This site on the aminomethyltransferase folate-binding domain-containing protein from Actinomycetota posed a problem of mixed chemistry. Aromatic and aliphatic side chains lay among acids, bases and exposed loop backbone, so a binder had to cover greasy surface without leaving polar groups unpaired. Every structure and outcome here was computed, and none came from a binding measurement.

Target sequence: MKNIKITHSLLVEGDEAIEFIESLISLDPEEGTFKTSFLLKPDGKIGHWFVIQKLEKNLNIFQSKEQLEEIKTSLEFYKIRTKCTLGIVEDERYIKVKINKDTFNFLETPDQENLLSWKELAILLELPLPEIIEEGLLPNETKWLDIMVDFNKGCFLGQEQASRVKFRGRPRRLLTSKGDSQELIKI

Starting minibinder, 66 residues: GYYTPAEHLAIAEDYVKEGTKRALLQAINTYKWYAKVFGEEGDPERERRTLRLLEAAEAMFARKFQ

Predicted complex (target, then binder):
């Protein structure tokens, strides 16, 4: 129903591209599918969220161009003599978001109508806007912890703190969209 | 609920002992993070100790996986 225009992607390619990215992100993409994942900071707080696609030996990361530049900077900070390259490239694709009560997913679509900006998508999904990320929040302070974080995969950045808070059961705050803005509401 | 910095650094030390490529990368990133945090807090002694751990882990990574 709602579509997003992808104008740029962060392309990660090279012999160690998949190994590198999957050592950092909270949910790994399956070949050819679109997944939504976090890059956490080592303290377990959300650093970034994005849509990601794995194709053979490469990964494409999707977000607004501004956010892709920040994601690239963060990934370069964590890159340790790794045989891969990161580049922001032009793209022209459309993806459709499907949302139900307990999950959401993306599919590539030829449909170019009913476009959301990345900000509007964040509001719709109740995923953090940049100012909320700056304020600081944990993945369990979103409603999507169980679909965006895979605690059964191999190690990923920030897993230790994220796992510890999940073990405690429930968060004290929850990210909530209100109109065109967001806040963390105590619950 | 959080691990303290000391607890988290102890987990990183366990990753170094494990010594797999992925574990060592996690340790290195933990050390980089806390060195940055301690520097920003104006704690040069903890920063310097963490940077020594980082340097040792990076040397191990280079020997084993470069």
């Amino acid at each position: 129903m709602k579509n997003i225009k992808i104008t740029h992607s962060l392309l990660v390619e090279g012999d160690e591209a998949i190994e590198f990215i999957e050592s950092l992100i909270s949910l790994d993409p399956e070949e050819g599918t679109f997944k939504t994942s976090f890059l956490l900071k080592p303290d377990g707080k959300i650093g970034h969220w994005f849509v990601i696609q794995k194709l053979e030996k490469n990964l494409n990361i999707f977000q607004s161009k501004e956010q892709l530049e920040e994601i690239k900077t963060s990934l370069e900070f964590y890159k340790i003599r790794t045989k891969c390259t990161l580049g922001i490239v032009e793209d022209e694709r459309y993806i459709k978001v499907k949302i139900n009560k307990d999950t959401f997913n993306f599919l590539e679509t030829p449909d170019q109508e009913n476009l959301l900006s990345w900000k509007e998508l964040a509001i719709l999904l109740e995923l953090p806007l940049p100012e909320i990320i700056e304020e600081g929040l944990l993945p369990n302070e979103t409603k999507w912890l169980d679909i965006m974080v895979d605690f059964n995969k191999g190690c990923f950045l920030g897993q230790e703190q994220a796992s510890r808070v999940k073990f405690r059961g429930r968060p004290r705050r929850l990210l909530t969209s209100k109109g065109d803005s967001q806040e963390l509401i105590k619950i | 609920g959080y691990y303290t910095p000391a607890e988290h650094l102890a987990i990183a030390e366990d990753y170094v002992k494990e010594g797999t490529k992925r574990a060592l990368l996690q340790a290195i990133n933990t050390y980089k993070w806390y060195a940055k945090v301690f520097g920003e807090e104006g704690d040069p002694e903890r920063e310097r100790r963490t940077l020594r751990l980082l340097e040792a882990a990076e040397a191990m990574f280079a020997r084993k996986f470069q």

At the start, the binder's helix 2 supplied most of the interface, from K21 beside target E16 and E19 to W33 against target K41, P42 and D43. Helix 1 met target E160, and the N-terminal loop lay near target Q161 and R164. Each trial was made on the best design so far, the incumbent, and its substitutions were carried forward only if it scored above that design.

Trial 1 made Y2->W/K32->R, and predicted binding was weaker. In the binder's N-terminal loop, the larger ring kept target L138 but traded V165 for K45. On helix 2, arginine reproduced the lysine's contacts with target F77, while binder K21 lost its salt bridge to target E19. Either substitution could have been responsible.

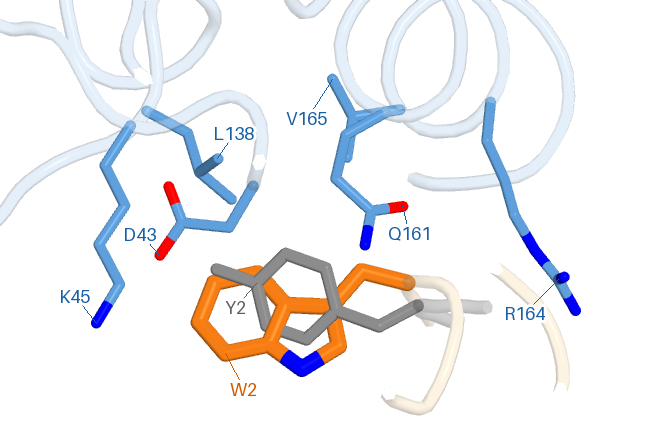
Y2->W near target K45, L138 and V165, with the old side chain gray, the new one orange and target residues blue. These views use one predicted model apiece and draw its polar contacts as dashes; the discussion ignores those that don't recur across predictions.

In trial 2, V37->R scored far above the starting design. The valine on helix 2 had no steady contact with the target, whereas arginine formed a salt bridge with target D43. That charge pair probably drove the gain, helped by new contacts that included binder Y15 with target Q159 and binder W33 with target F77. This design became the incumbent.

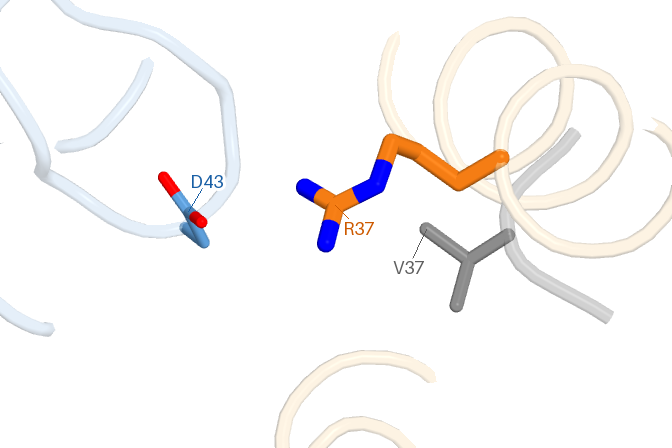
V37->R beside target D43.

With G1->E/W33->F in trial 3, the modelled interaction got much weaker. The binder's first residue kept its backbone hydrogen bond to target R164 but lost the one to Q161. On helix 2, phenylalanine still covered target K41, P42 and D43 but fell short of F77. The indole's greater span may have mattered, though the substitutions were not separated.

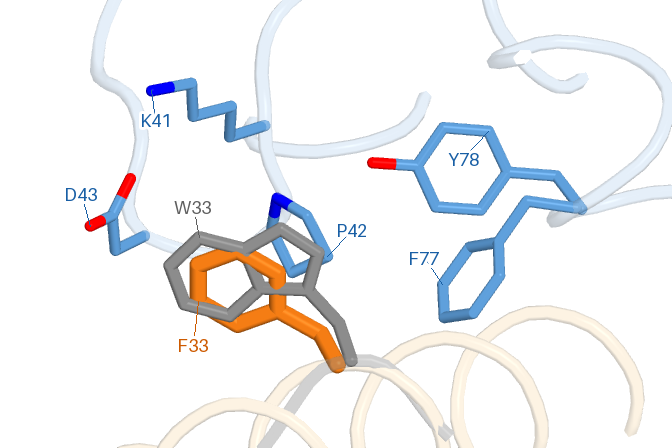
W33->F among target K41, P42, D43 and F77.

Trial 4, N29->D, scored far below the incumbent. Like asparagine, aspartate rested against target Y78 from the middle of helix 2, though binder Y15 lost its hydrogen bond to target Q159. With size almost unchanged, the likely cost was placing a negative charge in largely nonpolar surroundings.

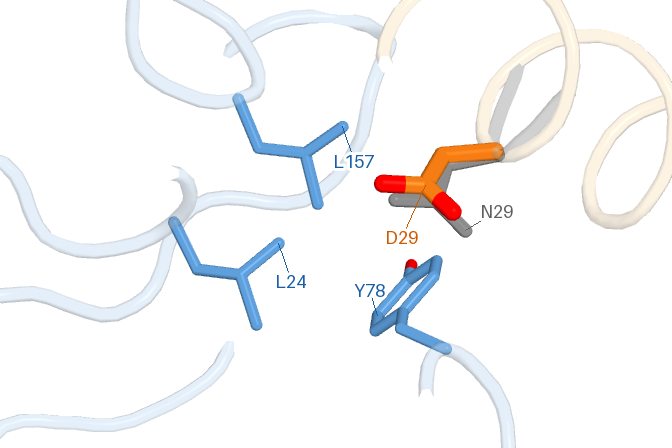
N29->D near target L24, Y78 and L157.

E58->L in trial 5 left predicted binding about the same. Neither side chain at this helix 3 position held a steady contact with the target, so the added hydrophobic surface apparently went unused.

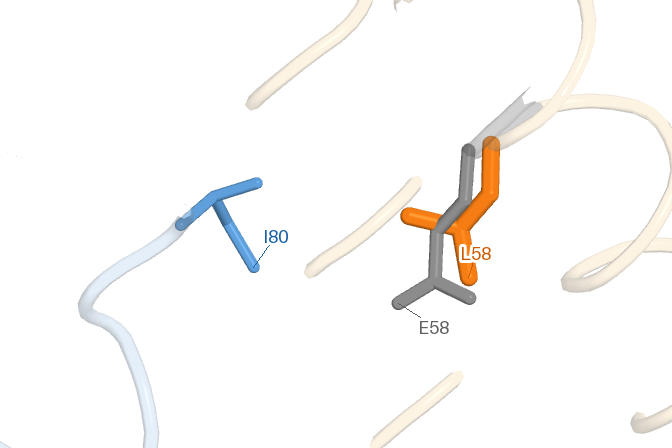
E58->L with target I80.

Trial 6 combined K21->I/R37->K, and the modelled interaction got weaker. Salt bridges disappeared at both ends of helix 2: isoleucine could not pair with target E16 and E19, and lysine, despite its charge, did not hold target D43. The binder's N-terminal loop also lost its backbone hydrogen bonds to target Q161. The cost could not be assigned to either end alone.

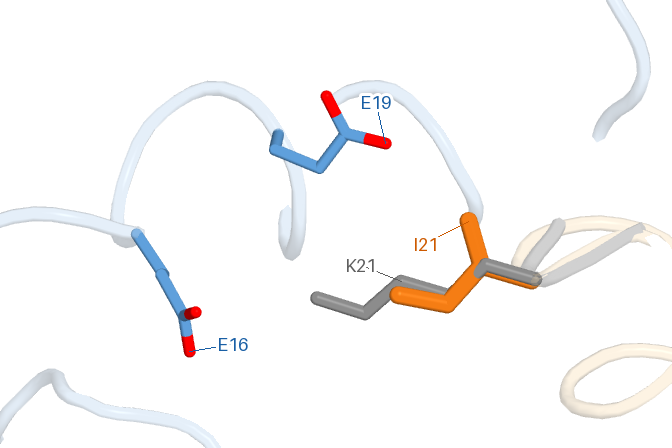
K21->I near target E16 and E19.

In trial 7, Y34->M scored below the incumbent. This helix 2 tyrosine had only grazed target D43, and methionine made no steady contact. Binder W33 lost touch with target F77, suggesting that the tyrosine had helped to position its neighbours.

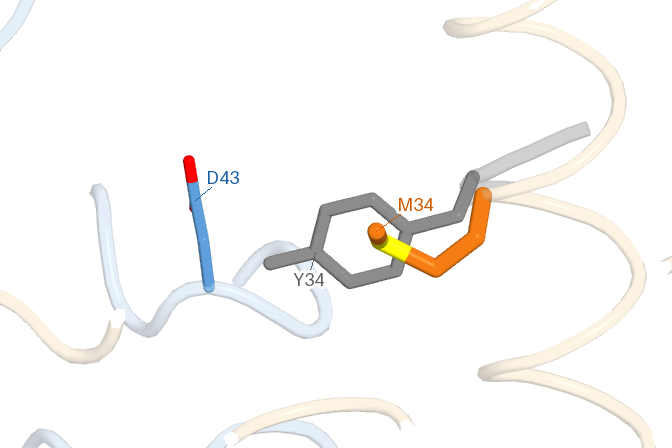
Y34->M with target D43.

Trial 8 tried Y34->N, and predicted binding was again weaker. Asparagine also missed the target. Binder Q26 gained contact with target L157, but binder Y3 and R22 lost hydrogen bonds to target Q161 and E22, respectively. That both a nonpolar and a polar replacement fell behind pointed to a structural role for the ring.

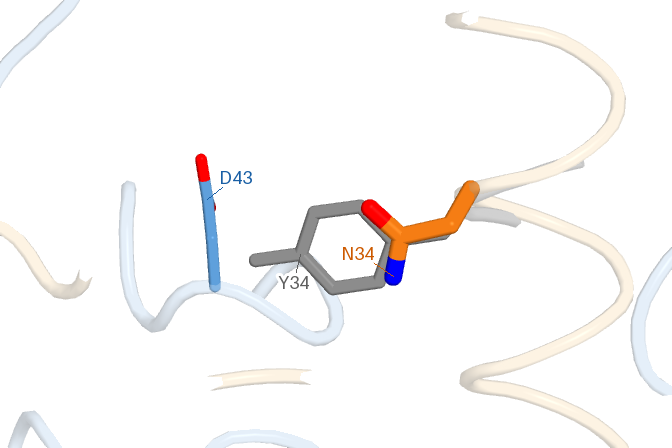
Y34->N with target D43.

K21->Y, in trial 9, made the modelled interaction weaker. Tyrosine leaned on target E19 but could not replace the lysine's salt bridges to target E16 and E19. Made alone, this substitution suggested that the acidic patch favored a positive charge over simple contact.

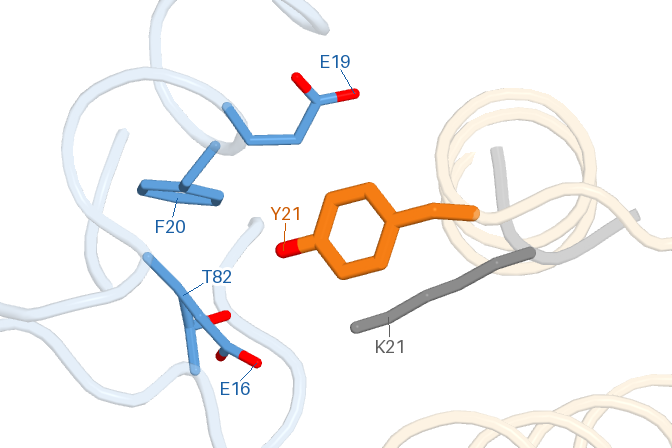
K21->Y near target E16, E19 and F20.

Trial 10 introduced Y15->R/Q26->D and scored far below the incumbent. On helix 1, arginine formed a salt bridge with target E160 in place of the tyrosine's packing and hydrogen bonds around Q159 and E160. On helix 2, the shorter aspartate lost the glutamine's hydrogen bonds to the backbone of target S23 and L157, along with its contact with F156. Binder R37 also let go of target D43. The new charge pair evidently did not repay these losses.

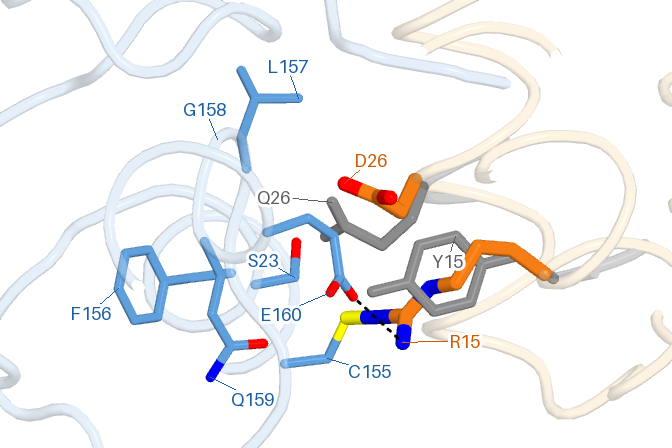
Y15->R/Q26->D among target S23, C155, F156, L157, Q159 and E160.

After Y3->L/H8->V in trial 11, predicted binding was stronger. Leucine preserved the loop tyrosine's contacts with target E160, Q161 and R164. On helix 1, histidine had lain against target D43, while valine only brushed P42. Binder Y2 gained contact with target V165, and binder T30 with target P42, so the smaller side chains may have let the surfaces settle together. Both substitutions were carried forward.

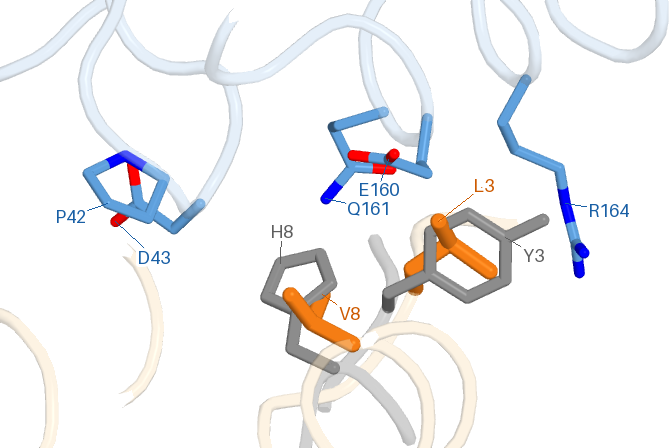
Y3->L/H8->V near target P42, D43, E160, Q161 and R164.

Trial 12, L3->N/R22->Q, scored below the new incumbent. Asparagine hydrogen-bonded to the backbone of target D43 and Q161 but gave up the leucine's contacts with E160 and R164. On helix 2, glutamine removed a close like charge from beside target K153, yet lost the arginine's hydrogen bonds to the backbone of target E22 and C155. Any relief of repulsion seemed outweighed by the combined losses.

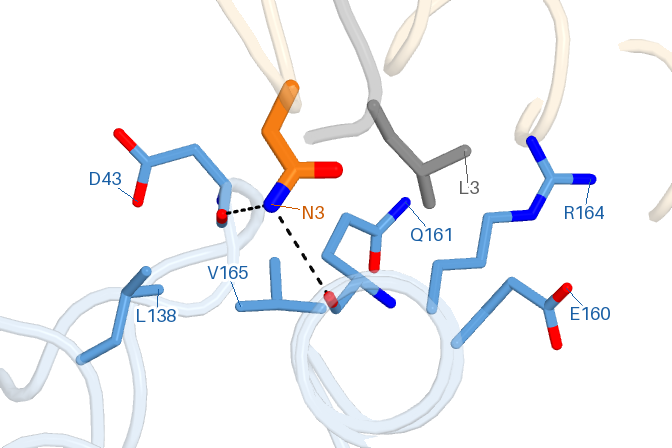
L3->N among target D43, E160, Q161 and R164.

With K21->R in trial 13, the modelled interaction was essentially unchanged. The lysine had paired with target E16 in this incumbent, and arginine paired with target E19 instead. Either cation appeared to serve, and lysine stayed.

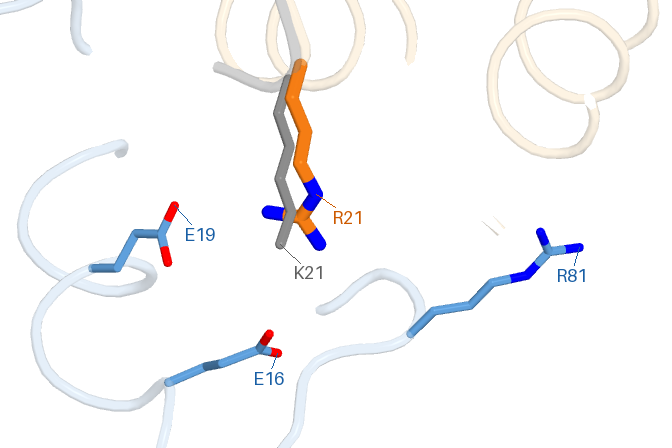
K21->R near target E16, E19 and R81.

Trial 14 made I11->V/K36->M and scored about level with the incumbent. Valine on helix 1 still touched target E160, and methionine on helix 2 still lay against target F77. The lysine had probably contributed through its hydrocarbon stem more than its charge.

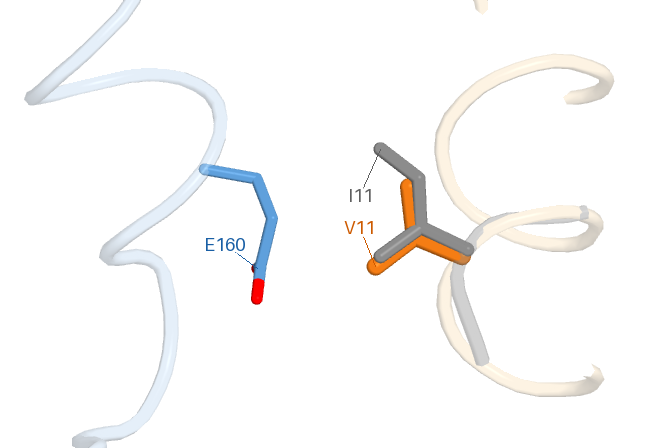
I11->V beside target E160.

In trial 15, K32->R/W33->F made predicted binding weaker. Arginine again kept the hydrogen bond to the backbone of target F77, and phenylalanine again failed to reach that residue. Binder Q26 also lost contacts with target F156 and L157. The smaller ring was a plausible cause, but neither substitution was tested alone, and each had appeared in an earlier losing pair.

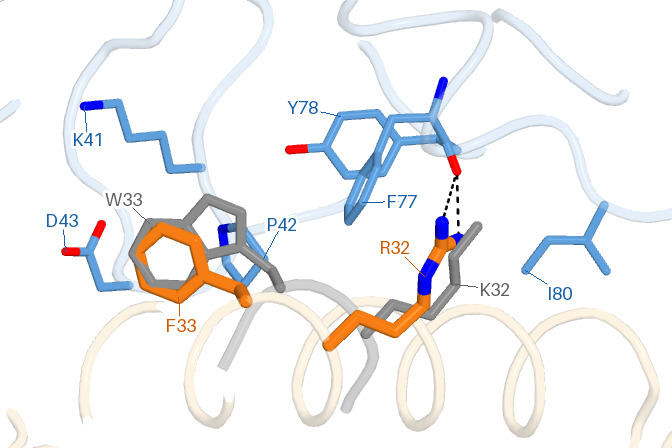
K32->R/W33->F near target K41, P42, D43 and F77.

Trial 16 brought V8->L/N29->Y, and the modelled interaction got stronger. Leucine on helix 1 reached target D43. Where asparagine had touched only target Y78, tyrosine also met target S23, L24 and L157 and hydrogen-bonded to S23. A neutral ring with a polar tip plausibly suited this mostly nonpolar patch, where aspartate had fared badly, although the credit belonged to the pair. Both entered the incumbent.

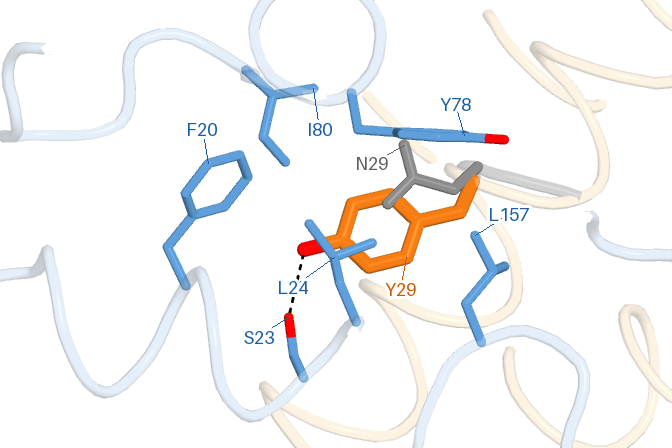
N29->Y among target S23, L24, Y78 and L157.

L8->I in trial 17 made no real difference to predicted binding. The isomer kept the contact with target D43, and new contacts from binder T30 and Y34 to target P42 brought no evident benefit. Leucine was retained.

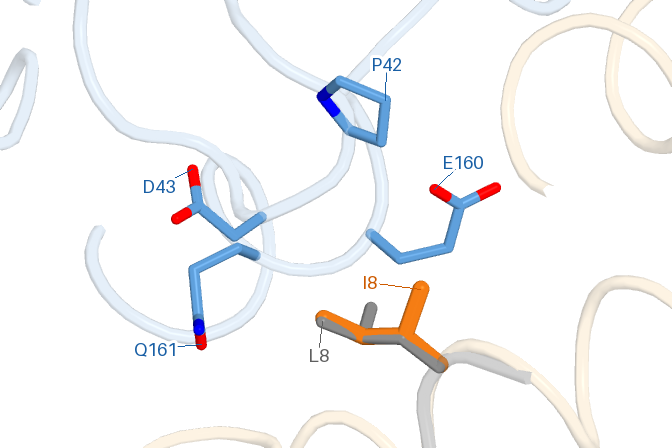
L8->I near target P42 and D43.

In trial 18, I11->F/E58->N scored about the same as the incumbent. Phenylalanine lay against target E160 as isoleucine had, and asparagine, like glutamate, only skimmed target I80. Both binder positions again appeared tolerant.

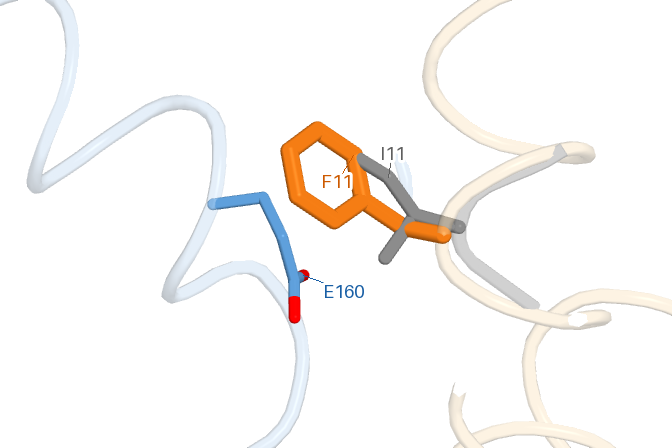
I11->F beside target E160.

The best design overall came from trial 16. It carried Y3->L/H8->L/N29->Y/V37->R relative to the start, its predicted binding was far stronger, and its interface was modelled with confidence.

Final sequence: GYLTPAELLAIAEDYVKEGTKRALLQAIYTYKWYAKRFGEEGDPERERRTLRLLEAAEAMFARKFQ

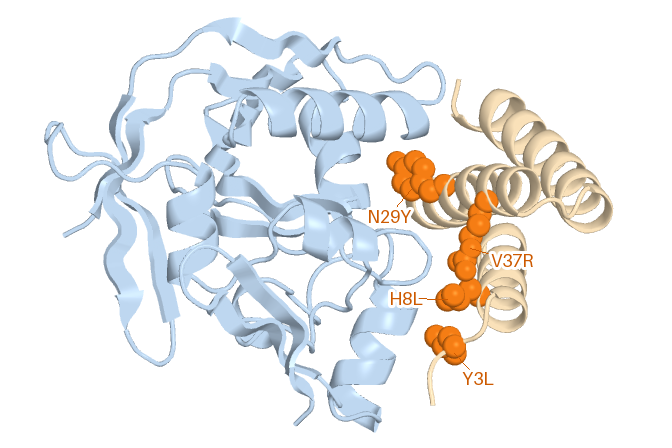
The final complex, with the target pale blue, the binder pale orange and the side chains that differ from the start as orange spheres.

Against this target, the predictions favored a binder whose helix 2 carried a positive charge at each end: lysine or arginine at 21 for target E16 and E19, and arginine at 37 for target D43, the only gain traced to a single substitution. Between them, they favored large aromatics, with binder Y29 against target L24, Y78 and L157, and binder W33 spanning target P42 and F77. Binder R22 and Q26 supplied long hydrogen-bonding side chains for the target's backbone, and binder L25 and I28 covered target I80. Outside that helix, the best design had aliphatic residues at binder positions 3 and 8 and tyrosines at 2 and 15. Many of these preferences rested on paired substitutions or on contacts alone.

The predictions disfavored an acid at binder position 29, a neutral residue at 21 and loss of the ring at 34. Less certainly, they also disfavored shorter side chains at 22, 26, 33 and 37. Binder positions 11, 36 and 58 tolerated the substitutions tried but offered no gain.